# Mutating a minibinder against region 4 of sigma-70

The target is region 4 of the bacterial transcription factor sigma-70: MRAITILQRCREAEQDLRRIRQRIERRREAAESVTPRINAGGGRSTAESDKIAAFVAAITELEADLRGREQARRVEVAAACVLLDCLPENESAVLHQFYIKRQKIPAIARKLGFTEGYIRKLKTMGERMLDELPQETVRGALPCWYIREYPEGGQKSNR

The starting design is a helical minibinder of 77 residues: SKEVAEARYKRLYYLFLLLREEKGGKPLSKEEEKKEAVKFMEEEIPKMAEEEREMLYAHPELMEEVFEELYEKRMRR

A model of the two together, with the target as the first chain:
Amino acid sequence: MRAITILQRCREAEQDLRRIRQRIERRREAAESVTPRINAGGGRSTAESDKIAAFVAAITELEADLRGREQARRVEVAAACVLLDCLPENESAVLHQFYIKRQKIPAIARKLGFTEGYIRKLKTMGERMLDELPQETVRGALPCWYIREYPEGGQKSNR
Amino acid sequence: SKEVAEARYKRLYYLFLLLREEKGGKPLSKEEEKKEAVKFMEEEIPKMAEEEREMLYAHPELMEEVFEELYEKRMRR
């Protein structure tokens, strides 16, 4: 497990959650359009019942994915903070702003009072320092169940 | 081990800070926030029932969920 992978997952978390929520909303809208037509048409056929069951199953799976990603995000953010505590103050602050707060380089430069070039240098140095952390330190920042479910730092994907 | 216990403590500390941010905690200075986190952990973790502690011993992967529940109960008071 690489420390930078944990930080990258923190950065990606809000977009991942948004994408899952959008998929749930689209599936709910589709299910609602089928349900009114069924009621207006009277009785329900086997094909219509199978279609409704498929919508419910898909929504249920996506809701579980959403809860799983929310839980993983909390673990990942906490772990990232633990790892960043191992770094010098400036590198730690830059990586926190970039990966956890998802700020762009110009905004980080303004907030911290450094040039953009220096921020990029601090980011590169901080990432190198994270790669040099002992594996026991990196694994110790994560609960064992997370390492079991994400052994290489990949997301649990249904693709 | 001592390193594992320290890492777990740090994880819970940062989880407290994240929950405060997500749940709309009142603004606090960094020193006040640290004191609140330590106070919360010292007061709420020992209050867990024996059966909850035994469950966490057998299922340590549930620690973060239990911690979140303790936080939510505290904030509802």

The site centers on a target helix that runs from basic Arg73 and Arg74, through nonpolar Val77, Ala78, Cys81 and Val82, to acidic Asp85. Target Lys101 and the stretch from Glu136 to Trp145 lie alongside. On the binder's first helix, Lys10, Tyr14, Leu15 and Leu18 rest against the central target helix, Arg11 hydrogen bonds to the backbone of target Gly140, and Glu21 and Glu22 form salt bridges with target Lys101 and Arg73, respectively. The binder's fourth helix adds contacts through Glu61 and Glu68.

All structures and outcomes here are a model's predictions, plausible but untested by experiment. Each mutant is made from the best binder so far, called the incumbent, and compared with it.

Mutant 1 is Y14H/E65S. Binder Tyr14 lies against target Ala78, Cys81, Val82 and Asp85, hydrogen bonding to the last, while Glu65 in the binder's fourth helix only grazes target Gln71. Predicted affinity rises sharply, and this mutant becomes the incumbent. His14 keeps the three nonpolar partners and the hydrogen bond. The binder shifts, bringing its Val4 and Ala7 onto target Gly140 and giving up the salt bridge to target Arg73. The smaller ring may let the helix seat better, although this pair of mutations alone cannot show which is responsible.

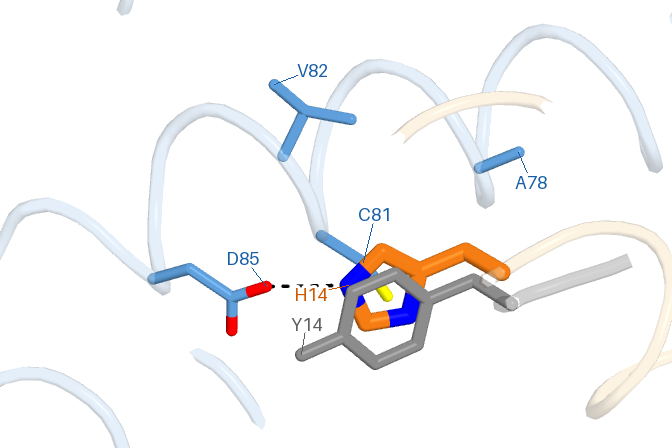
Y14H is shown with the old side chain in gray, the new one in orange, and target Ala78, Cys81, Val82 and Asp85 in blue. Dashes in these pictures mark polar contacts in a single prediction; only those that persist from model to model count as bonds in the text.

Mutant 2 is A7T/E64L. Binder Ala7 touches target Gly140, and binder Glu64 meets target Gln71 and forms a salt bridge with target Arg74. Predicted binding is reduced, so the incumbent stays. Thr7 extends to target Ala141 and Leu64 to target Val75, but the salt bridge goes, as does the contact of binder Leu19 with Arg74. The added packing may not repay these losses.

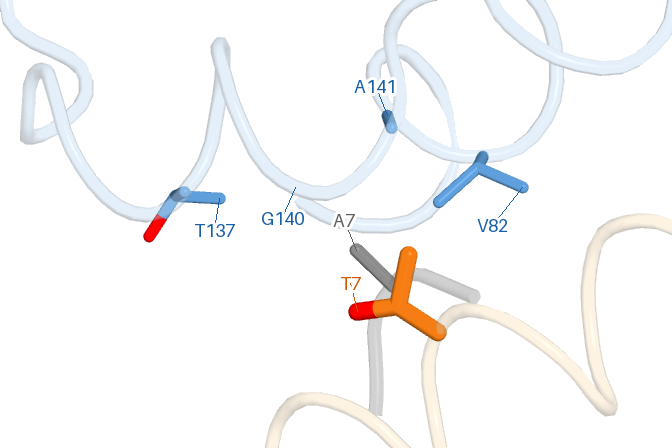
A7T appears beside target Val82, Thr137, Gly140 and Ala141.

Mutant 3 is L18V. Leu18, in the binder's first helix, sits against target Arg74, Val77 and Ala78. The mutation is predicted to be tolerated, with no clear gain, and is not kept. Valine loses Ala78 but holds the other two partners, and binder Glu22 regains its salt bridge with target Arg73. A shorter nonpolar side chain apparently covers enough of this patch.

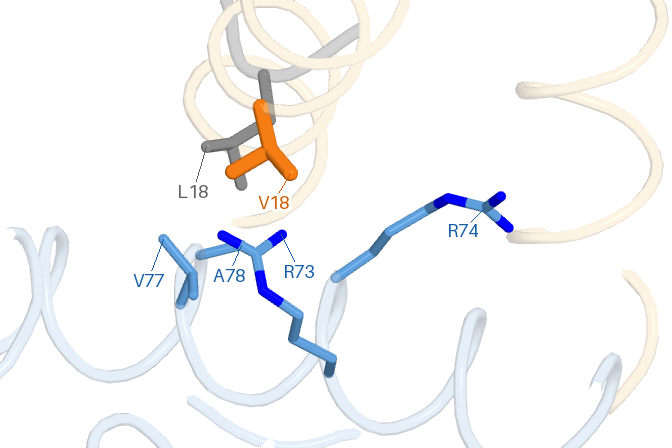
L18V is drawn with target Arg73, Arg74, Val77 and Ala78.

Mutant 4 is E64R, which reverses the charge of the binder residue that touches target Gln71 and pairs with target Arg74. Predicted binding is essentially unchanged, and the incumbent stands. Arg64 puts a positive charge near Arg74, which should be unfavorable, but binder Glu22 pairs with target Arg73 and binder Pro60 meets target Pro143. Either these gains compensate or the original salt bridge is worth little, which cautions against blaming its loss for mutant 2.

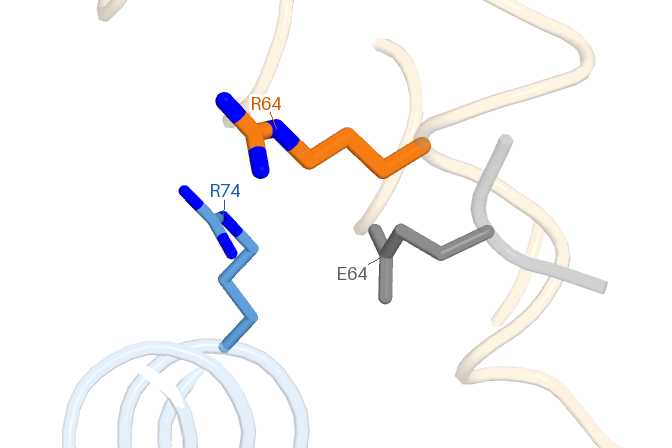
E64R is shown near target Arg74, with the old binder superimposed on the new pose.

Mutant 5 is Y9F, removing a hydroxyl group from a first-helix residue that has no lasting contact with the target. The change is predicted to destabilize the complex greatly and is discarded. Phe9 finds no partner either, while binder Val4 and Ala7 leave target Gly140. The hydroxyl may support the binder's own structure, but the contacts do not explain so large an effect.

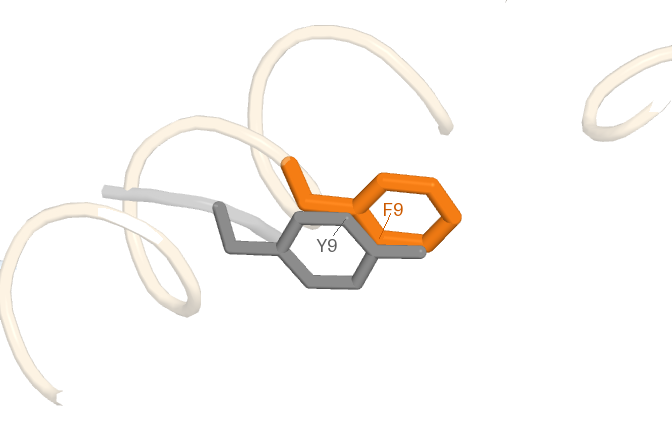
Y9F is shown with no target residue close enough to draw.

Mutant 6 is A7D, at the binder alanine that rests on target Gly140. By the model, it is far less likely to bind, and Ala7 stays. No reliable placement of the binder emerges, so new contacts cannot be assigned. A reasonable inference is that a carboxylate pressed against this largely nonpolar surface sheds water without finding a charged partner.

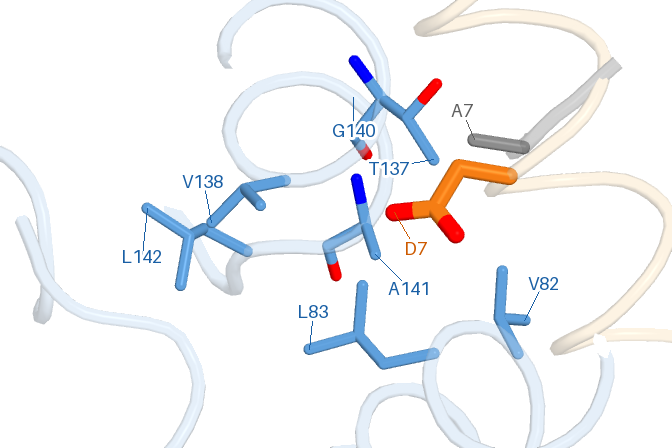
A7D is overlaid on the earlier pose, among target Val82, Leu83, Thr137, Val138, Gly140, Ala141 and Leu142.

Mutant 7 is V4K/E61L. Binder Val4 touches target Gly140, while binder Glu61 lies against target Val75, Cys144 and Trp145 and hydrogen bonds to the Cys144 backbone. Predicted affinity falls steeply, and neither mutation is kept. The binder docks differently, with Lys4 free of the target and Leu61 against target Cys81, Leu84 and His96. Losing either original contact could unseat it, and the new hydrophobic patch appears to be a poor substitute.

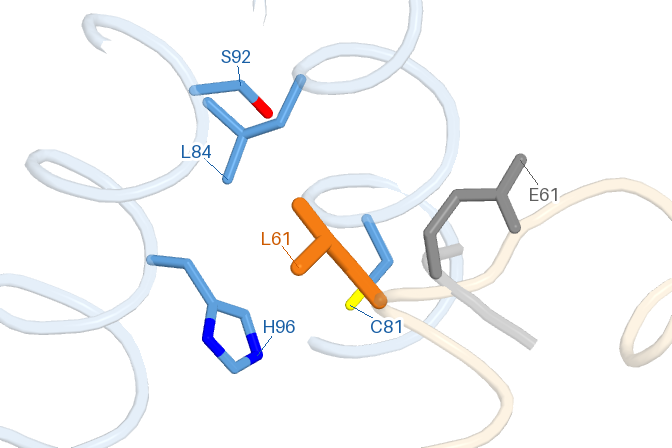
E61L is drawn with target Cys81, Leu84, Ser92 and His96, the old binder overlaid on the new pose.

Mutant 8 is M63I. Met63, in the binder's fourth helix, makes no persistent contact with the target. The mutation is predicted to stabilize the complex, and it joins Y14H/E65S in the incumbent. Ile63 also stays off the target, but Glu52 in the binder's third helix now meets target Cys144 and hydrogen bonds to its backbone, and binder Arg11 reaches target Pro143. The effect is presumably indirect, with the stiffer, branched side chain adjusting how the binder's helices fit together.

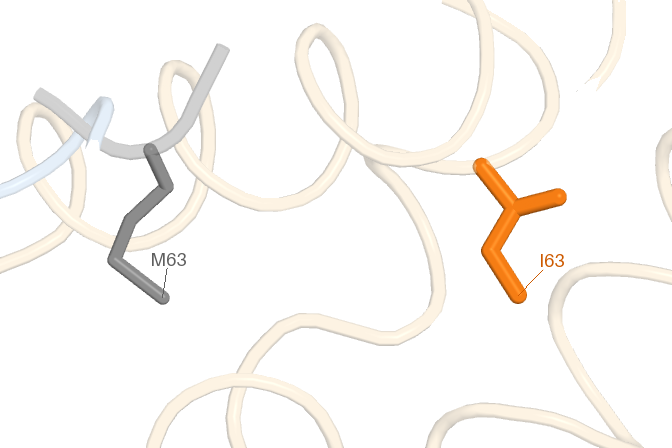
M63I is shown with the old binder overlaid on the new pose and no target residue in range.

Mutant 9 is V4L/E52Q. In the new incumbent, Val4 touches target Glu136, and binder Glu52 lies against target Pro143 and Cys144, making its backbone hydrogen bond. The pair is predicted to be damaging and is dropped. The pose shifts, Leu4 only brushes target Gly140, and Gln52 has no stable partner. Loss of the hold on Cys144 is a plausible cause, though V4L may contribute.

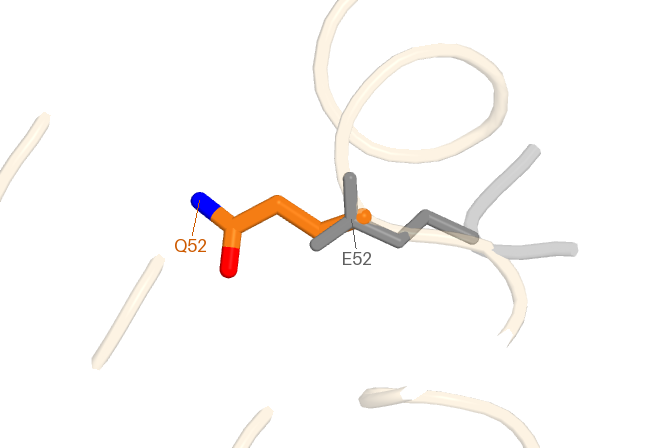
E52Q is shown with the old binder superimposed on the new pose and no target residue nearby.

Mutant 10 is S1N. Ser1, at the binder's amino terminus, hydrogen bonds to target Glu136. Predicted binding is greatly reduced, so serine remains. Asn1 makes no regular contact, and as the binder shifts, its Arg11 loses the hydrogen bond to target Gly140 and its Leu18 leaves target Arg74. The short hydroxyl side chain may help locate this end of the helix in a way the longer amide cannot.

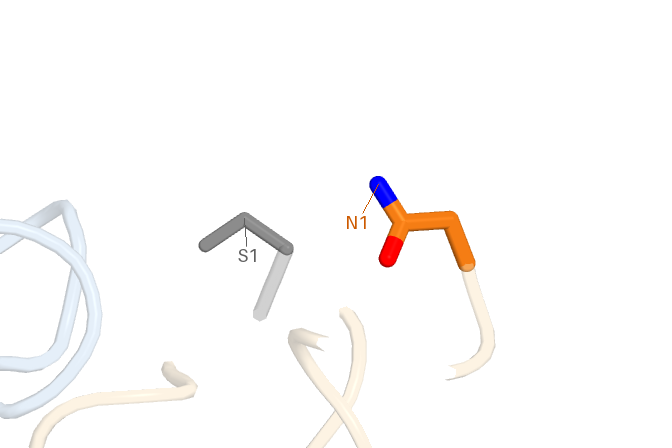
S1N appears with the old binder overlaid on the new pose, too far from any target residue for one to be drawn.

Mutant 11 is A7I/L70Q. Binder Ala7 rests on target Gly140, and binder Leu70 just skims target Asp85. Predicted affinity holds about level, and the incumbent is retained. Ile7 spreads over target Thr137, Gly140 and Ala141. Asp85 gains a hydrogen bond from Gln70 and a salt bridge from binder Lys10, but loses its bond to binder His14 and has the like-charged binder Glu69 nearby. Gains and losses seem to cancel. Since isoleucine fits here, the trouble with Asp7 is more probably charge than size.

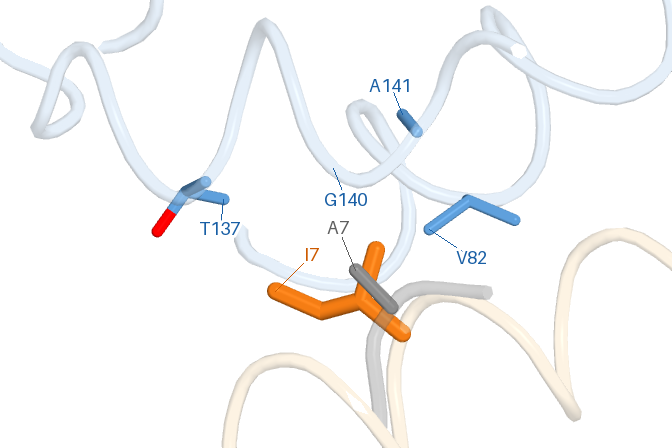
A7I is drawn beside target Val82, Thr137, Gly140 and Ala141.

Mutant 12 is E22T/E52Q. Binder Glu22 now forms a salt bridge with target Arg74, while binder Glu52 engages target Pro143 and Cys144. The pair is predicted to destabilize the complex severely and is set aside. Neither new residue keeps a dependable contact, and the binder moves. Removing two separate attachments probably weakens the interface on both sides, but their shares cannot be separated.

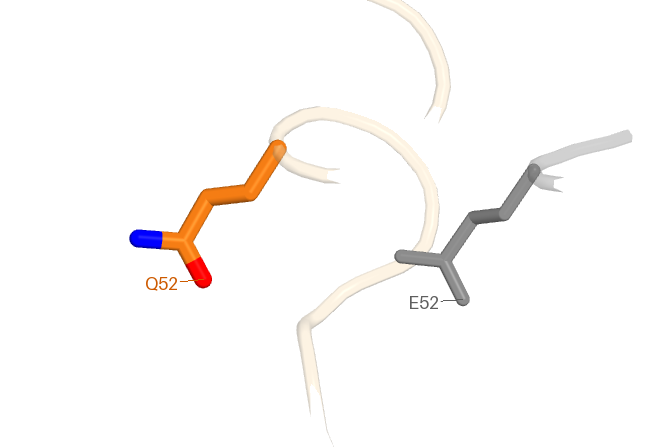
E52Q is shown without target neighbors, the old binder superimposed on this mutant's pose.

Mutant 13 is L15K/L70A. Binder Leu15 lies against target Arg74, and binder Leu70 has only a glancing contact with target Asp85. Predicted affinity falls a long way, leaving the incumbent in place. Lys15 abandons Arg74 and scarcely reaches target Ala78, while Ala70 remains marginal. Binder Arg11 also loses its hydrogen bond to target Ala141. L15K is the likelier cause, since leucine can pack along an arginine's hydrocarbon stem whereas lysine brings a repelling charge, but it is not tested alone.

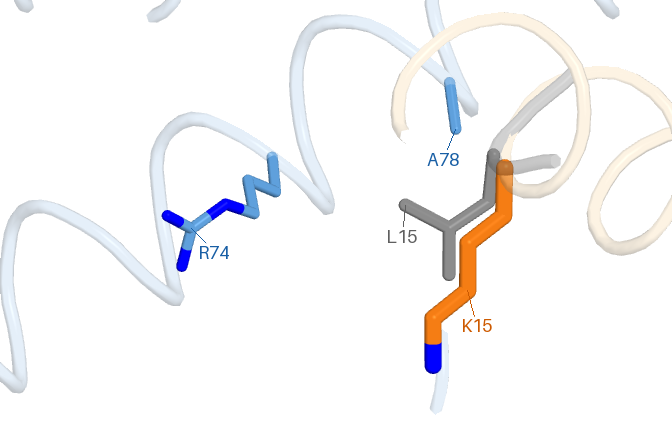
L15K appears with target Arg74 and Ala78.

Mutant 14 is L17A/L18H. Binder Leu17 has no regular target partner, whereas its neighbor Leu18 covers target Arg74 and Val77. The model finds this mutant much less likely to bind, and both leucines stay. There is no trustworthy pose to inspect. Histidine may be too polar for a patch that accepts leucine and valine, or trimming Leu17 may loosen the binder's fold.

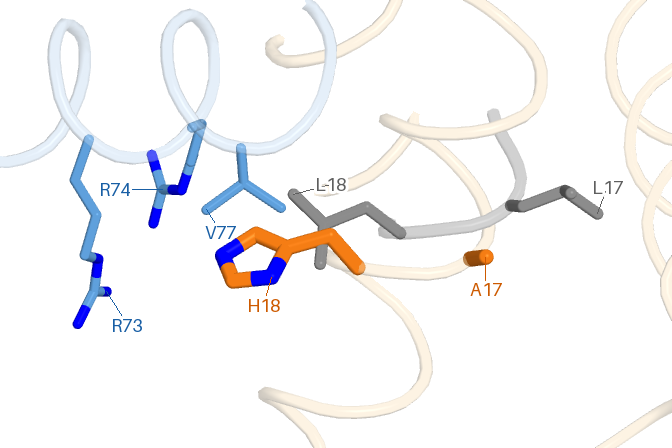
L18H and L17A are shown with target Arg73, Arg74 and Val77.

Mutant 15 is L18V/E51F. Binder Leu18 contacts target Arg74 and Val77, and binder Glu51 lies at the fringe of target Cys144. Predicted binding is reduced, and the pair is not adopted. Val18 keeps both partners and Phe51 stays peripheral, but binder Lys10 and Arg11 lose contact with target Val82 and Ala78, respectively. Suspicion falls on E51F, which adds a large nonpolar ring with little target surface to cover, although the neutral result for L18V alone comes from an earlier incumbent.

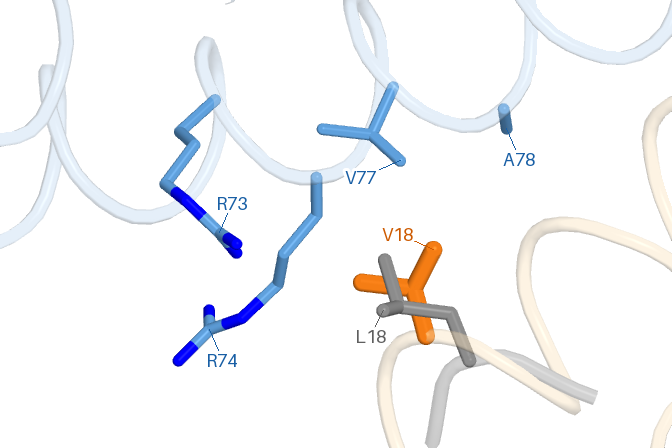
L18V is shown beside target Arg73, Arg74, Val77 and Ala78.

Mutant 16 is L15F/L18E. Both binder leucines touch target Arg74, and Leu18 also meets target Val77. The combination is predicted to be highly damaging and is discarded. The model settles on no convincing pose. Glutamate might seem a natural partner for Arg74, but it would also place a charge against Val77, and phenylalanine may crowd the interface. Either could account for the result.

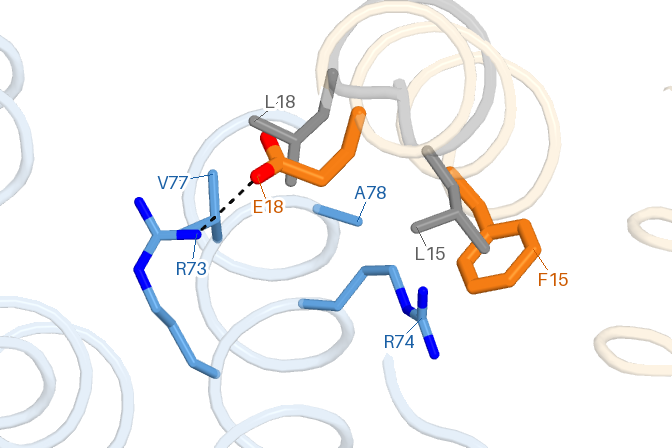
L18E and L15F are drawn with target Arg73, Arg74, Val77 and Ala78.

Mutant 17 is E52N, at the binder glutamate that lies against target Pro143 and Cys144 and bonds to the latter's backbone. Predicted affinity falls sharply, and Glu52 is retained. Asn52 has no sustained contact, and binder Val4 leaves target Glu136. This single mutation shows that the position matters in the model. Because glutamine also loses the contact in mutants 9 and 12, length alone seems insufficient, and the carboxylate is probably needed.

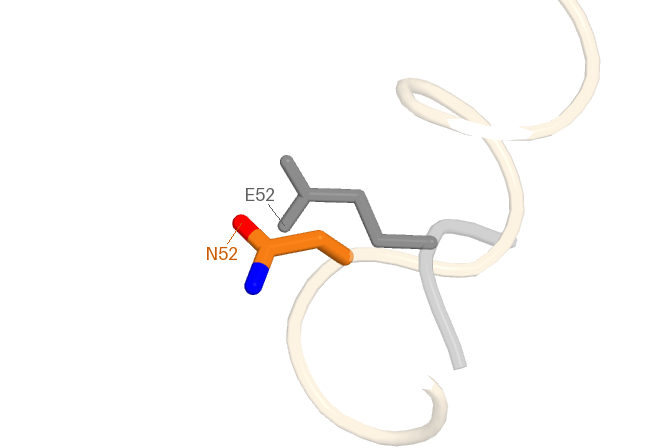
E52N is shown with the old binder overlaid on the new pose and no target residue within range.

Mutant 18 is A49S. Ala49 sits in a binder loop and has no consistent contact with the target. The mutation is predicted to destabilize the complex strongly and is not kept. Ser49 likewise stays clear, yet binder Glu52 lets go of target Cys144, and binder Lys73 loses its hydrogen bond to the backbone of target Asp85. The added hydroxyl may alter the loop that positions the third helix.

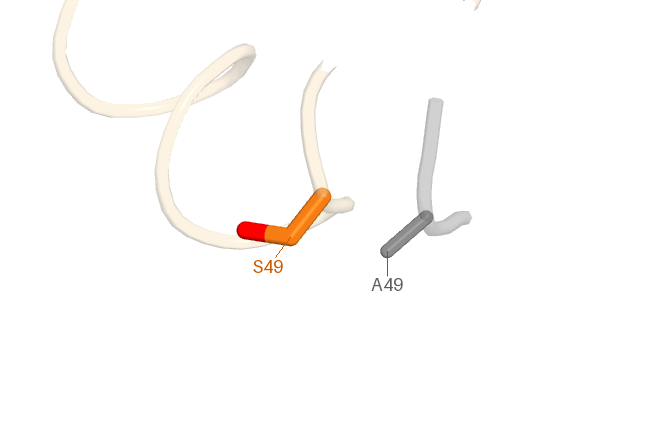
A49S appears without target neighbors, the old binder superimposed on the new pose.

Mutant 19 is H14Y, restoring the starting residue. Binder His14 lies against target Ala78, Cys81 and Val82 and hydrogen bonds to target Asp85. Predicted binding is greatly reduced, so histidine stays. Tyrosine makes all these contacts and adds packing against Asp85, but the pose shifts, and binder Arg11 and Glu52 lose their bonds to the backbone of target Ala141 and Cys144, respectively. The reversal isolates the benefit of His14 and suggests that the larger ring fits locally at the expense of contacts farther away.

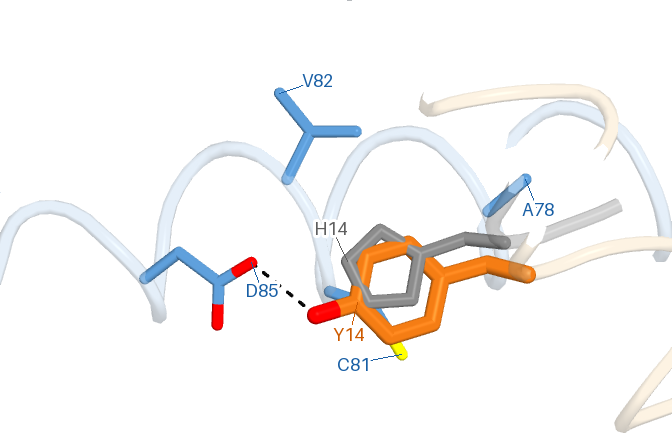
H14Y is drawn with target Ala78, Cys81, Val82 and Asp85.

The best design overall is mutant 8, which carries Y14H/M63I/E65S. Its interface is modelled with confidence, and its predicted binding is much improved over the start.

Its sequence is: SKEVAEARYKRLYHLFLLLREEKGGKPLSKEEEKKEAVKFMEEEIPKMAEEEREMLYAHPELIESVFEELYEKRMRR

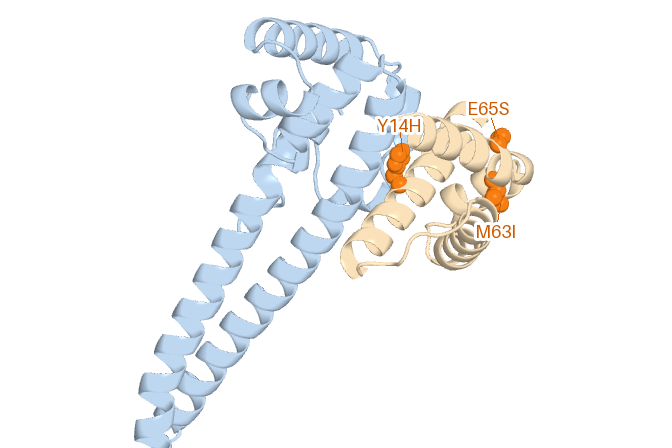
The final complex is shown with the target in pale blue, the binder in pale orange, and the side chains that differ from the start as orange spheres.

Against this target, the predictions favor an interface carried by the binder's first helix. At its center they prefer histidine to tyrosine at position 14, covering target Ala78, Cys81 and Val82 while bonding to Asp85. Binder Lys10 rests on target Val82, and binder Arg11 bonds to the backbone of target Gly140 and Ala141. Aliphatic side chains at binder positions 15, 18 and 19 suit the surface formed by target Arg74 and Val77, and position 7 accepts a nonpolar residue against target Gly140.

Polar attachments surround this center. The predictions favor serine at binder position 1 for target Glu136 and glutamate at position 52 for the backbone of target Cys144. Binder Glu21 and Glu22 pair with target Lys101 and Arg74, and binder Lys73 bonds to the backbone of target Asp85. The roles of binder positions 10, 11, 19, 21 and 73 rest on modelled contacts alone, since none is mutated.

The predictions disfavor an acidic residue at binder position 7, an amide at 52 and, on the evidence of paired mutations, charged or polar residues at 15 and 18. They also favor Tyr9, Ala49 and Ile63 in the binder, which have no lasting target contact but probably shape how it sits. Above all, they argue against gaining a local contact at the cost of the binder's hydrogen bonds to the target backbone between Gly140 and Cys144.